The target was a RICIN domain-containing protein from an unclassified Streptomyces, and the sequence used may represent a single domain of it. The binding site spanned several strands and their adjoining loops, mixing nonpolar surface with many acidic side chains.

Target sequence: MAGSPPDGVYLVRNDASGLYMELADANLGPNVPIVGAIASKLAGQQWEVTAFHDDDPTEAGDDNAYTIKSKVGDVYVGERASRRIPPRLGSRATPTAWIIEYVDEGTVRVRSPRSGDVFDLSGGDDGPEILLVEWNGRATQRWILEAV

The binder was a 126-residue nanobody (VHH), numbered sequentially along the chain rather than by an antibody scheme.

Starting sequence: QVQLVESGGGLVQAGGSLRLSCAASGNIFGKIRMGWYRQTPGSQRELVATIGGRNLDDAGNTNYVDSVKGRFTISGDNAKNTVYLQMSSLKPEDTAVYYCNLVKYDSSSGDVYNYWGQGTQVTVSS

Modelled complex:
């Protein structure tokens, strides 16, 4: 499965739970949790997913690096400032690069270029927060981009 | 350090046209994306158009918000590190401060740098 998602505004749905990636309470503060939530389709669940495109066909690699910006305002998906393990996603005023790549027909993983860890929404004791954990291939780490 | 210099804003009657320019200078390494956002008082900044790729020429990928499709065109000039927003068929609801944005990704460090211009006012009178 090759290719990258086109730039756009998406709802981001977890393949395991059907929950949507959400900026908690549509809060534009820094370090706000990024969570899984039941579909609202409001701005807090709408994400500007925009790539750093590379149009040199002889160089593969980071073609699929993206920023993920909230439609609520000028905050981006990043890693929360926290000592918690595993790391958690949170809002940041400055963008973070994420590798978005198809892992089968219709689902993507979202991976840190620095750590290699992926977005995971498993729930349980960690609650509704989206975590950064090692890739394990499970549906909790697979996401569906639904164009708005 | 990157600097963005915006120009081309002003007052225009509905149905008219304007061309915004944003020249980027400074340490522009790695992959970049440039674009235009706009903001009205009491609202958050919203995307208008982006252009990206290794070069800022017409072959780059472009993206537009639905409300401007068919009326606005983003383009670039790699030799000048400049992007343009050609705005046609302007409506009073296009009145806003328009901000140039440059996002730079350094794949060797994984760092992303985000730069905003100071904004240029566009006012469309009825």
């Amino acid at each position: 499965m090759a290719g990258s998602p086109p730039d756009g505004v998406y709802l981001v749905r977890n393949d395991a739970s059907g929950l949507y990636m959400e900026l908690a309470d549509a809060n534009l503060g820094p370090n706000v949790p990024i969570v899984g939530a039941i579909a609202s389709k409001l701005a807090g669940q709408q994400w500007e997913v925009t790539a750093f495109h590379d149009d040199d066909p002889t160089e593969a690699g980071d073609d699929n690096a993206y920023t993920i910006k909230s439609k609520v305002g000028d905050v981006y998906v990043g890693e929360r400032a926290s000592r918690r393990i595993p790391p958690r996603l949170g809002s940041r005023a400055t963008p973070t690069a994420w590798i978005i790549e198809y892992v089968d027909e219709g689902t993507v993983r979202v991976r840190s270029p620095r750590s290699g860890d992926v977005f995971d929404l498993s729930g349980g004791d960690d609650g509704p927060e989206i975590l950064l954990v090692e890739w394990n291939g499970r549906a909790t780490q697979r996401w569906i981009l639904e164009a708005v | 350090q990157v600097q963005l210099v915006e120009s081309g804003g002003g007052l225009v009657q509905a149905g008219g046209s304007l061309r915004l320019s944003c020249a980027a200078s400074g340490n522009i390494f790695g992959k970049i994306r440039m674009g235009w956002y706009r903001q009205t008082p009491g609202s958050q900044r919203e995307l208008v158009a982006t252009i990206g790729g290794r070069n800022l020429d017409d072959a780059g990928n472009t993206n537009y918000v639905d409300s401007v499709k068919g009326r606005f065109t983003i383009s670039g000039d790699n030799a000048k590190n400049t992007v343009y927003l050609q705005m046609s068929s302007l409506k009073p609801e296009d009145t806003a401060v328009y901000y140039c944005n440059l996002v730079k990704y350094d794949s060797s460090s994984g760092d992303v740098y985000n730069y905003w211009g100071q904004g240029t006012q566009v006012t469309v009178s009825s």

All structures and outcomes here were computed predictions, not laboratory measurements.

In the starting model, binder Lys31, Arg33, Val103 and Tyr105 gathered around target Phe52. CDR3 also covered target Pro95 to Ala97 and reached Arg114, while the framework met target Glu48, Lys69 and Asp74. Each candidate was made from the best design so far, called the parent sequence, and compared with it.

## Candidate 1: D111V

The D111V variant was predicted to bind more weakly than the parent sequence and was dropped. Asp111, in CDR3, had formed a salt bridge with target Arg114. Valine has no charge to offer the arginine, which may explain why the variant could not be placed reliably on the target.

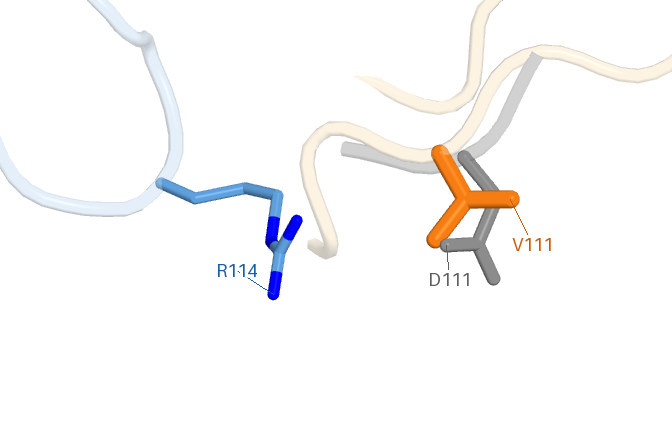
D111V is shown with the old side chain in gray, the new one in orange and target Arg114 in blue. The close-ups each come from a single predicted structure, whose polar contacts are dashed; only those that persist from model to model count as bonds in the text.

## Candidate 2: V103W

V103W, within CDR3, disfavored predicted binding and was not kept. Val103 had rested against target Phe52, whereas the tryptophan variant had no dependable binding geometry. The indole was probably too bulky for the space.

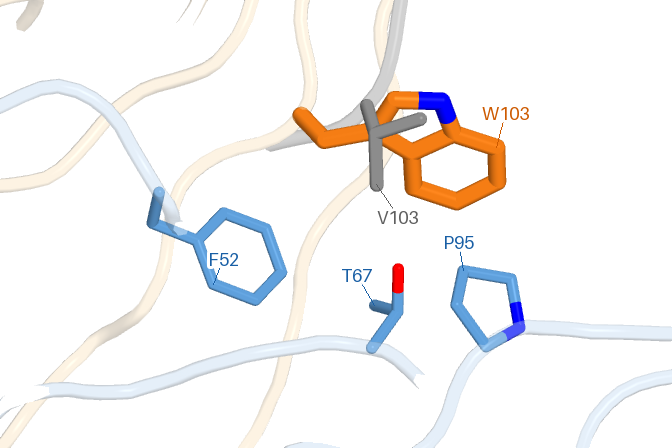
V103W is shown with target Phe52, Thr67 and Pro95.

## Candidate 3: K104I

For K104I, the direction of predicted binding was upward. This CDR3 position only grazed target Phe52 as either lysine or isoleucine, so the contacts did not explain the gain. A β-branched residue may have steadied the backbone between binder Val103 and Tyr105. K104I entered the parent sequence.

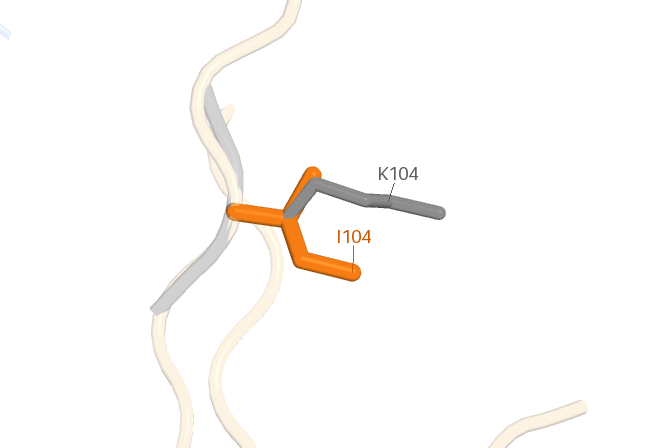
K104I is shown with no target residue near enough to draw.

## Candidate 4: S107D

With S107D, modelled affinity was greatly lowered relative to the parent sequence, which stood. Ser107, in CDR3, had lightly touched target Asp62, and the variant's placement was uncertain. Repulsion between the carboxylates was possible, but so was a simple need for a small residue here.

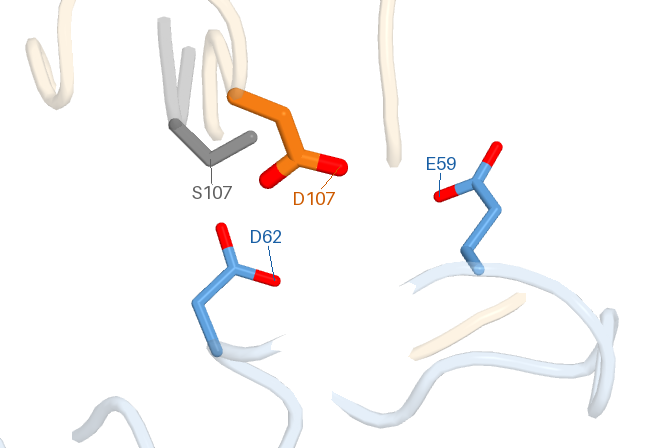
S107D is overlaid on the parent's pose beside target Glu59 and Asp62.

## Candidate 5: K31H

K31H against the parent sequence gave a large predicted advantage to the parent. Lys31, in CDR1, had lain against target Phe52 and Asp54, forming a salt bridge with Asp54 and a hydrogen bond to the Asp62 backbone. The variant yielded no trustworthy complex. Histidine, shorter and mostly neutral, presumably could not engage this acidic loop in the same way.

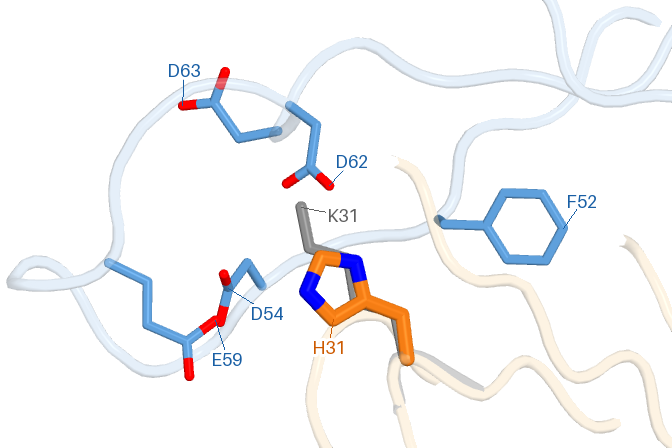
K31H is overlaid on the parent's pose with target Phe52, Asp54, Glu59, Asp62 and Asp63.

## Candidate 6: K31L

When K31L was applied, predicted binding went down sharply, and the mutation was discarded. Leucine could in principle mimic lysine's nonpolar contact with target Phe52, but not its bonds to Asp54 and Asp62. The variant found no settled position, suggesting that hydrocarbon alone was insufficient.

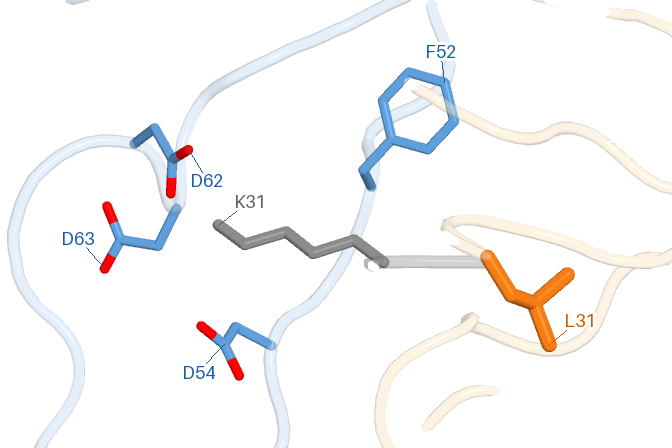
K31L is overlaid on the parent's pose with target Phe52, Asp54, Asp62 and Asp63.

## Candidate 7: V103P

The V103P variant was predicted to bind far more weakly than the parent sequence and was set aside. Valine's contact with target Phe52 gave way to an ill-defined complex. Proline lacks a backbone NH and may have distorted the start of CDR3. Together with V103W, this suggested that both size and backbone geometry mattered here.

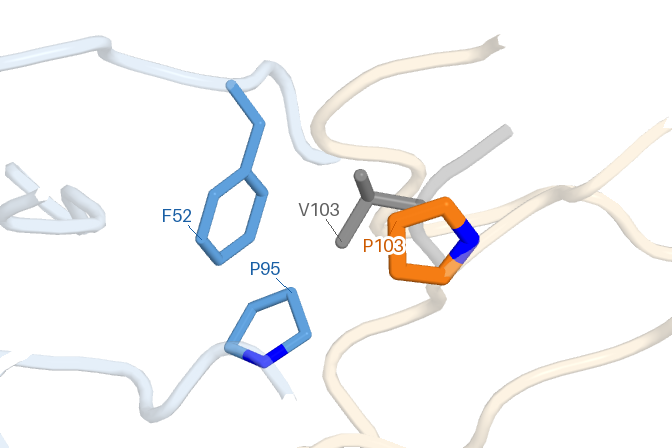
V103P is shown with target Phe52 and Pro95.

## Candidate 8: S107M

S107M strongly disfavored modelled binding and was rejected. Serine had only brushed target Asp62, yet the methionine variant could not be positioned with confidence. Since neutral and acidic replacements both fared badly, charge could not be the whole explanation. The CDR3 loop may have needed serine's small size.

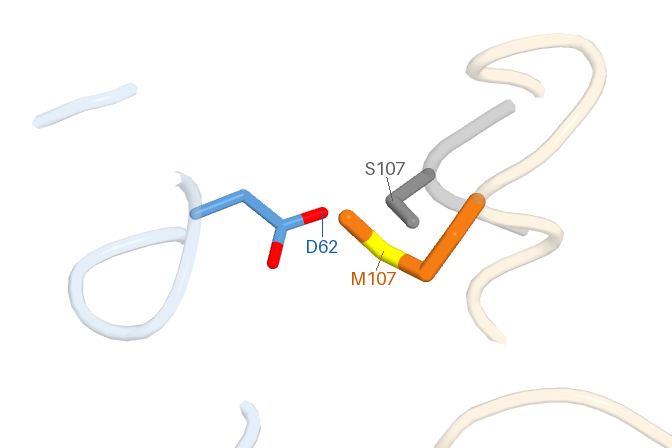
S107M is overlaid on the parent's pose beside target Asp62.

## Candidate 9: N55L

For N55L, predicted binding moved downward, leaving the parent sequence unchanged. The backbone of Asn55, in CDR2, had hydrogen-bonded to target Asp55, while leucine made no lasting contact. Binder Tyr37 also lost its hydrogen bond to target Glu48, and binder Gln44 its contact with target Val72. These framework losses hinted at a wider shift in how the nanobody sat.

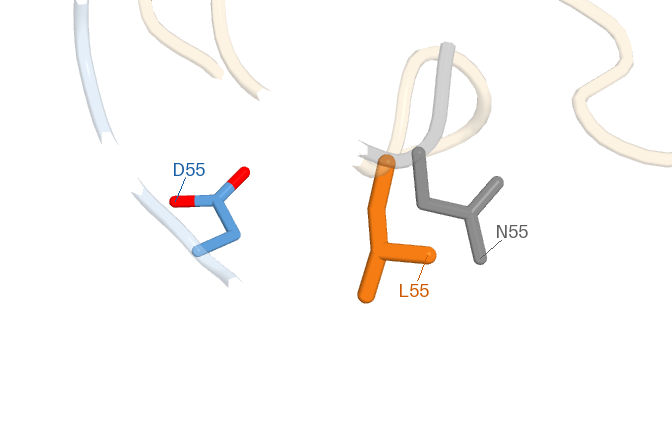
N55L is shown with target Asp55.

## Candidate 10: K31I

With K31I, computed affinity fell far below that of the parent sequence, which was retained. Lysine's contacts with target Phe52, Asp54 and Asp62 gave way to an unreliable pose. As with histidine and leucine, the likely cause was the absence of a long, positively charged side chain.

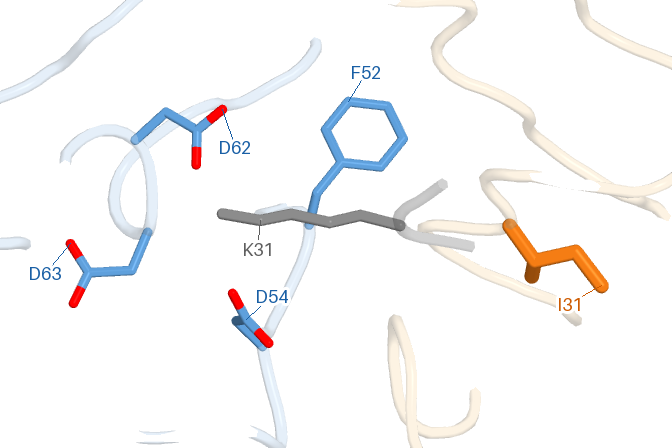
K31I is overlaid on the parent's pose with target Phe52, Asp54, Asp62 and Asp63.

## Candidate 11: G110Y

G110Y against the parent sequence gave the predicted advantage to the variant. Gly110, in CDR3, had scarcely reached target Arg114. Tyrosine lay against both Pro113 and Arg114 of the target, and its backbone hydrogen-bonded to Arg114. Aromatic rings pair well with proline rings and arginine side chains, so the added packing plausibly produced the gain. G110Y joined K104I in the parent sequence.

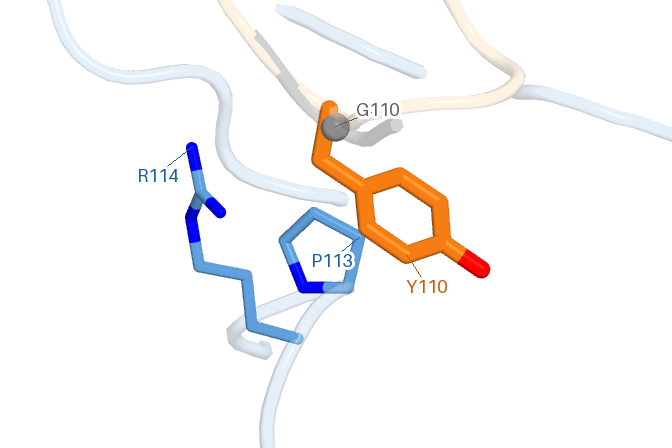
G110Y is shown with target Pro113 and Arg114.

## Candidate 12: Y105Q

When Y105Q was applied, expected binding dropped steeply, and the mutation was not kept. Tyr105, in CDR3, had covered target Phe52, Ala65 and Ala97, but the variant had no well-defined pose. Flexible, polar glutamine was probably a poor substitute for a ring on this nonpolar patch.

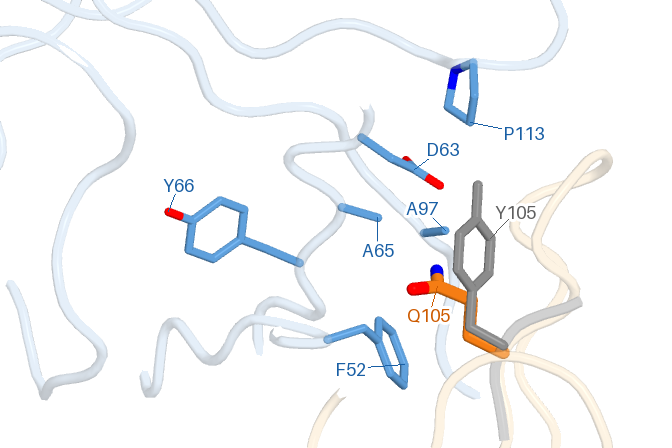
Y105Q is overlaid on the parent's pose among target residues including Phe52, Ala65 and Ala97.

## Candidate 13: Y105D

The Y105D variant was predicted to bind much more weakly than the parent sequence and was discarded. No reliable arrangement replaced tyrosine's packing on target Phe52, Ala65 and Ala97. Aspartate is short and costly to bury, and nearby target Asp63 may also have repelled it.

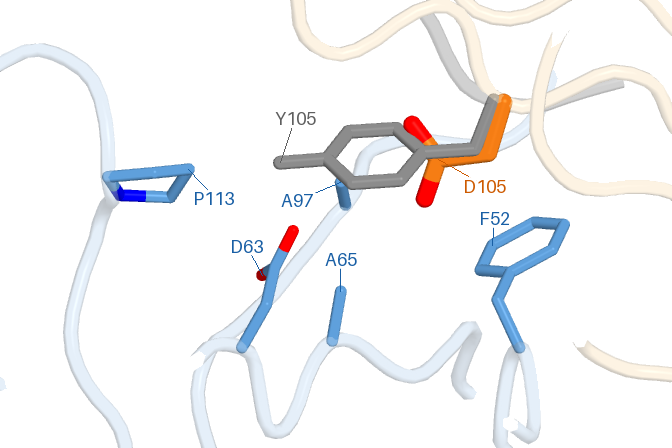
Y105D is overlaid on the parent's pose with target Phe52, Asp63, Ala65, Ala97 and Pro113.

## Candidate 14: Y105I

Y105I disfavored predicted binding and was not adopted. Isoleucine kept the contact with target Phe52 but lost Ala65 and Ala97, while binder Tyr110 traded its packing on target Arg114 for Ala97. The penalty was milder than with glutamine or aspartate, suggesting that nonpolar character helped but that spanning the patch took a larger side chain.

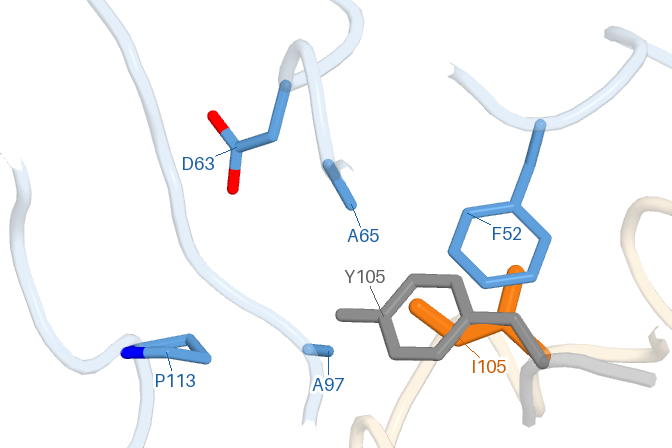
Y105I is shown with target Phe52, Asp63, Ala65, Ala97 and Pro113.

## Candidate 15: R33L

For R33L, the direction of predicted binding was steeply downward, so the parent sequence stood. Arg33, in CDR1, had pressed against target Thr50 and Phe52 and hydrogen-bonded to Thr67 and the Thr50 backbone. Leucine preserved the packing without the hydrogen bonds, and binder Asn114 also lost its bond to target Tyr76. The position appeared to need a polar group.

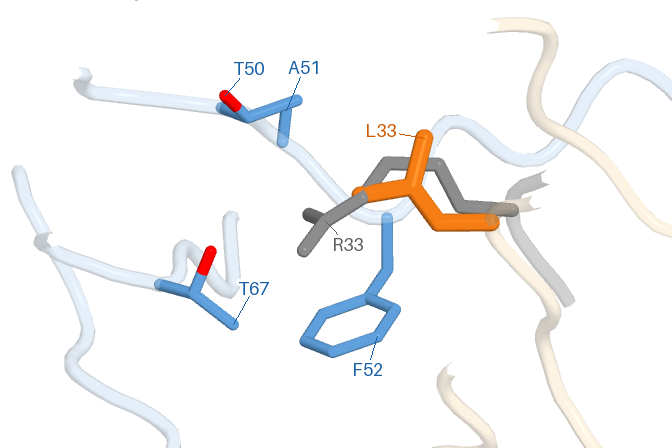
R33L is shown with target Thr50, Ala51, Phe52 and Thr67.

## Candidate 16: K31I

With K31I, now made in the parent sequence carrying Tyr110, modelled affinity was again greatly lowered. In this parent, Lys31 touched target Phe52 and formed salt bridges with Asp54 and Asp63. Isoleucine held no consistent contact and the binder sat differently, so Tyr110 apparently could not compensate. Lys31 stayed.

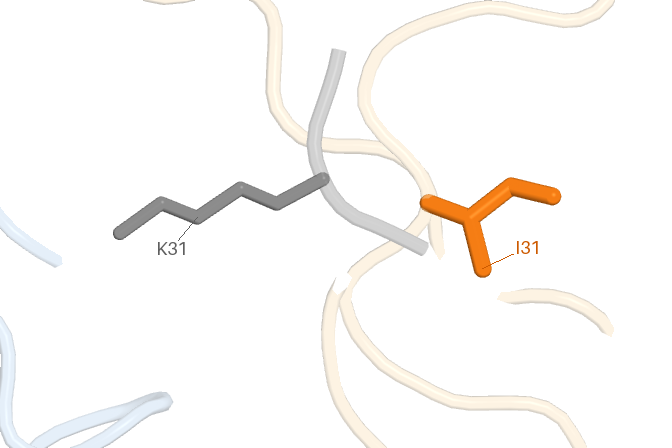
K31I is shown with the parent binder overlaid on the new pose and no target residue near enough to draw.

## Candidate 17: R33H

R33H against the parent sequence gave the variant the advantage in predicted binding. Histidine gave up the bond to the target Thr50 backbone but kept the one to Thr67, and it packed against Ala51 as well as Thr50 and Phe52. Binder Asn63 also gained contact with target Gly8. The compact ring probably fitted this surface well while providing the hydrogen bonding that leucine lacked. R33H was carried forward.

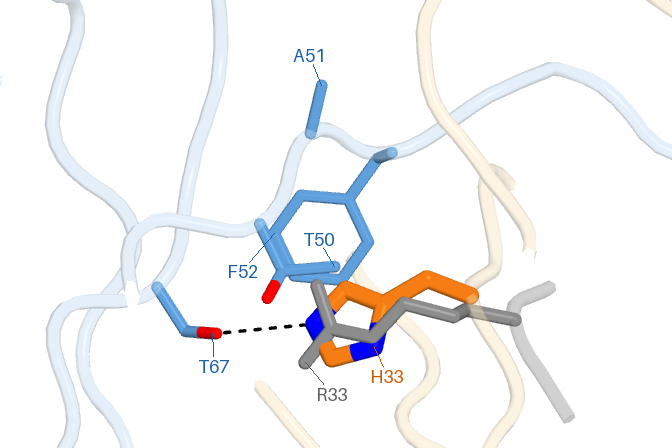
R33H is shown with target Thr50, Ala51, Phe52 and Thr67.

## Candidate 18: G52K

When G52K was applied, predicted binding went down, and the mutation was dropped. Gly52, in CDR2, had only skimmed target Asp7, Ala51 and His53. Lysine packed against Ala51 and His53, but binder Lys31 lost its salt bridge with target Asp54 and binder Asn63 its contact with target Gly8. The added bulk may have displaced more valuable interactions.

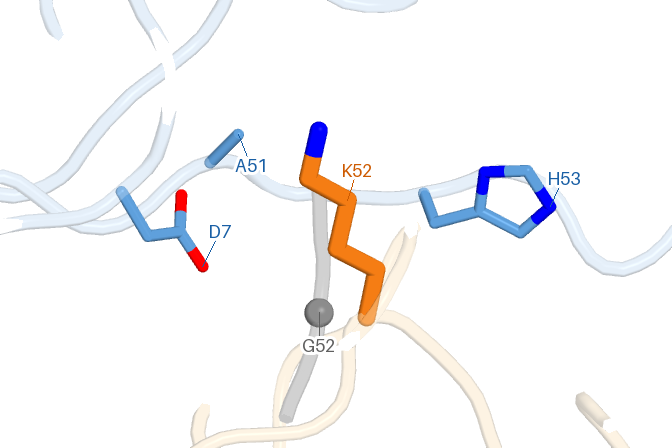
G52K is shown with target Asp7, Ala51 and His53.

## The resulting design

The best design was candidate 17, which combined K104I, G110Y and R33H. Its predicted binding was far better than that of the starting design, and its interface was modelled with confidence.

Final sequence: QVQLVESGGGLVQAGGSLRLSCAASGNIFGKIHMGWYRQTPGSQRELVATIGGRNLDDAGNTNYVDSVKGRFTISGDNAKNTVYLQMSSLKPEDTAVYYCNLVIYDSSSYDVYNYWGQGTQVTVSS

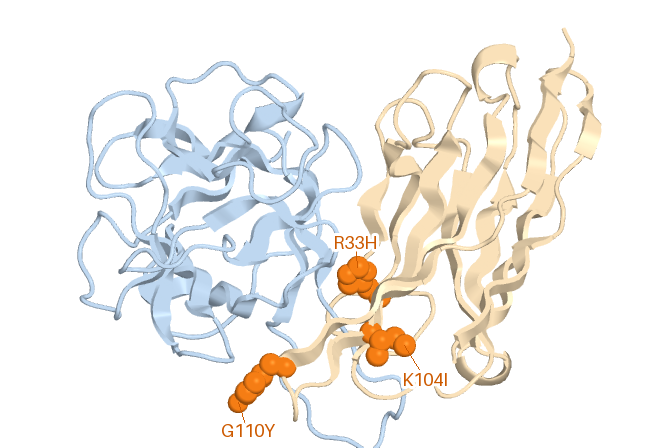
The final complex is shown with the target in pale blue, the binder in pale orange and the side chains changed by R33H, K104I and G110Y as orange spheres.

## What the target wanted

The predictions favored a binder that surrounded target Phe52 with a long cation at position 31 to reach target Asp54, a hydrogen-bonding histidine at 33 for target Thr67, a compact valine at 103, and a tyrosine at 105 extending over target Ala65 and Ala97. They also favored aromatic Tyr110 and acidic Asp111 against target Arg114, and isoleucine over lysine at 104 despite its minimal contact.

Other contacts in the final model went untested by mutation. Binder Val112 and Asn114 covered the area around target Pro95, and the backbone of binder Ile32 paired with that of target His53. Framework Tyr37 and Arg45 bonded to target Glu48 and Asp74, respectively.

The predictions argued against removing the charge at binder positions 31 or 111, a purely nonpolar residue at 33, tryptophan or proline at 103, and loss of the ring at 105. They also disfavored leucine at 55, lysine at 52 and larger residues at 107. Sparse contact did not reliably signal room to grow, since enlarging the binder's Gly110 improved predicted binding while enlarging Gly52 or Ser107 weakened it.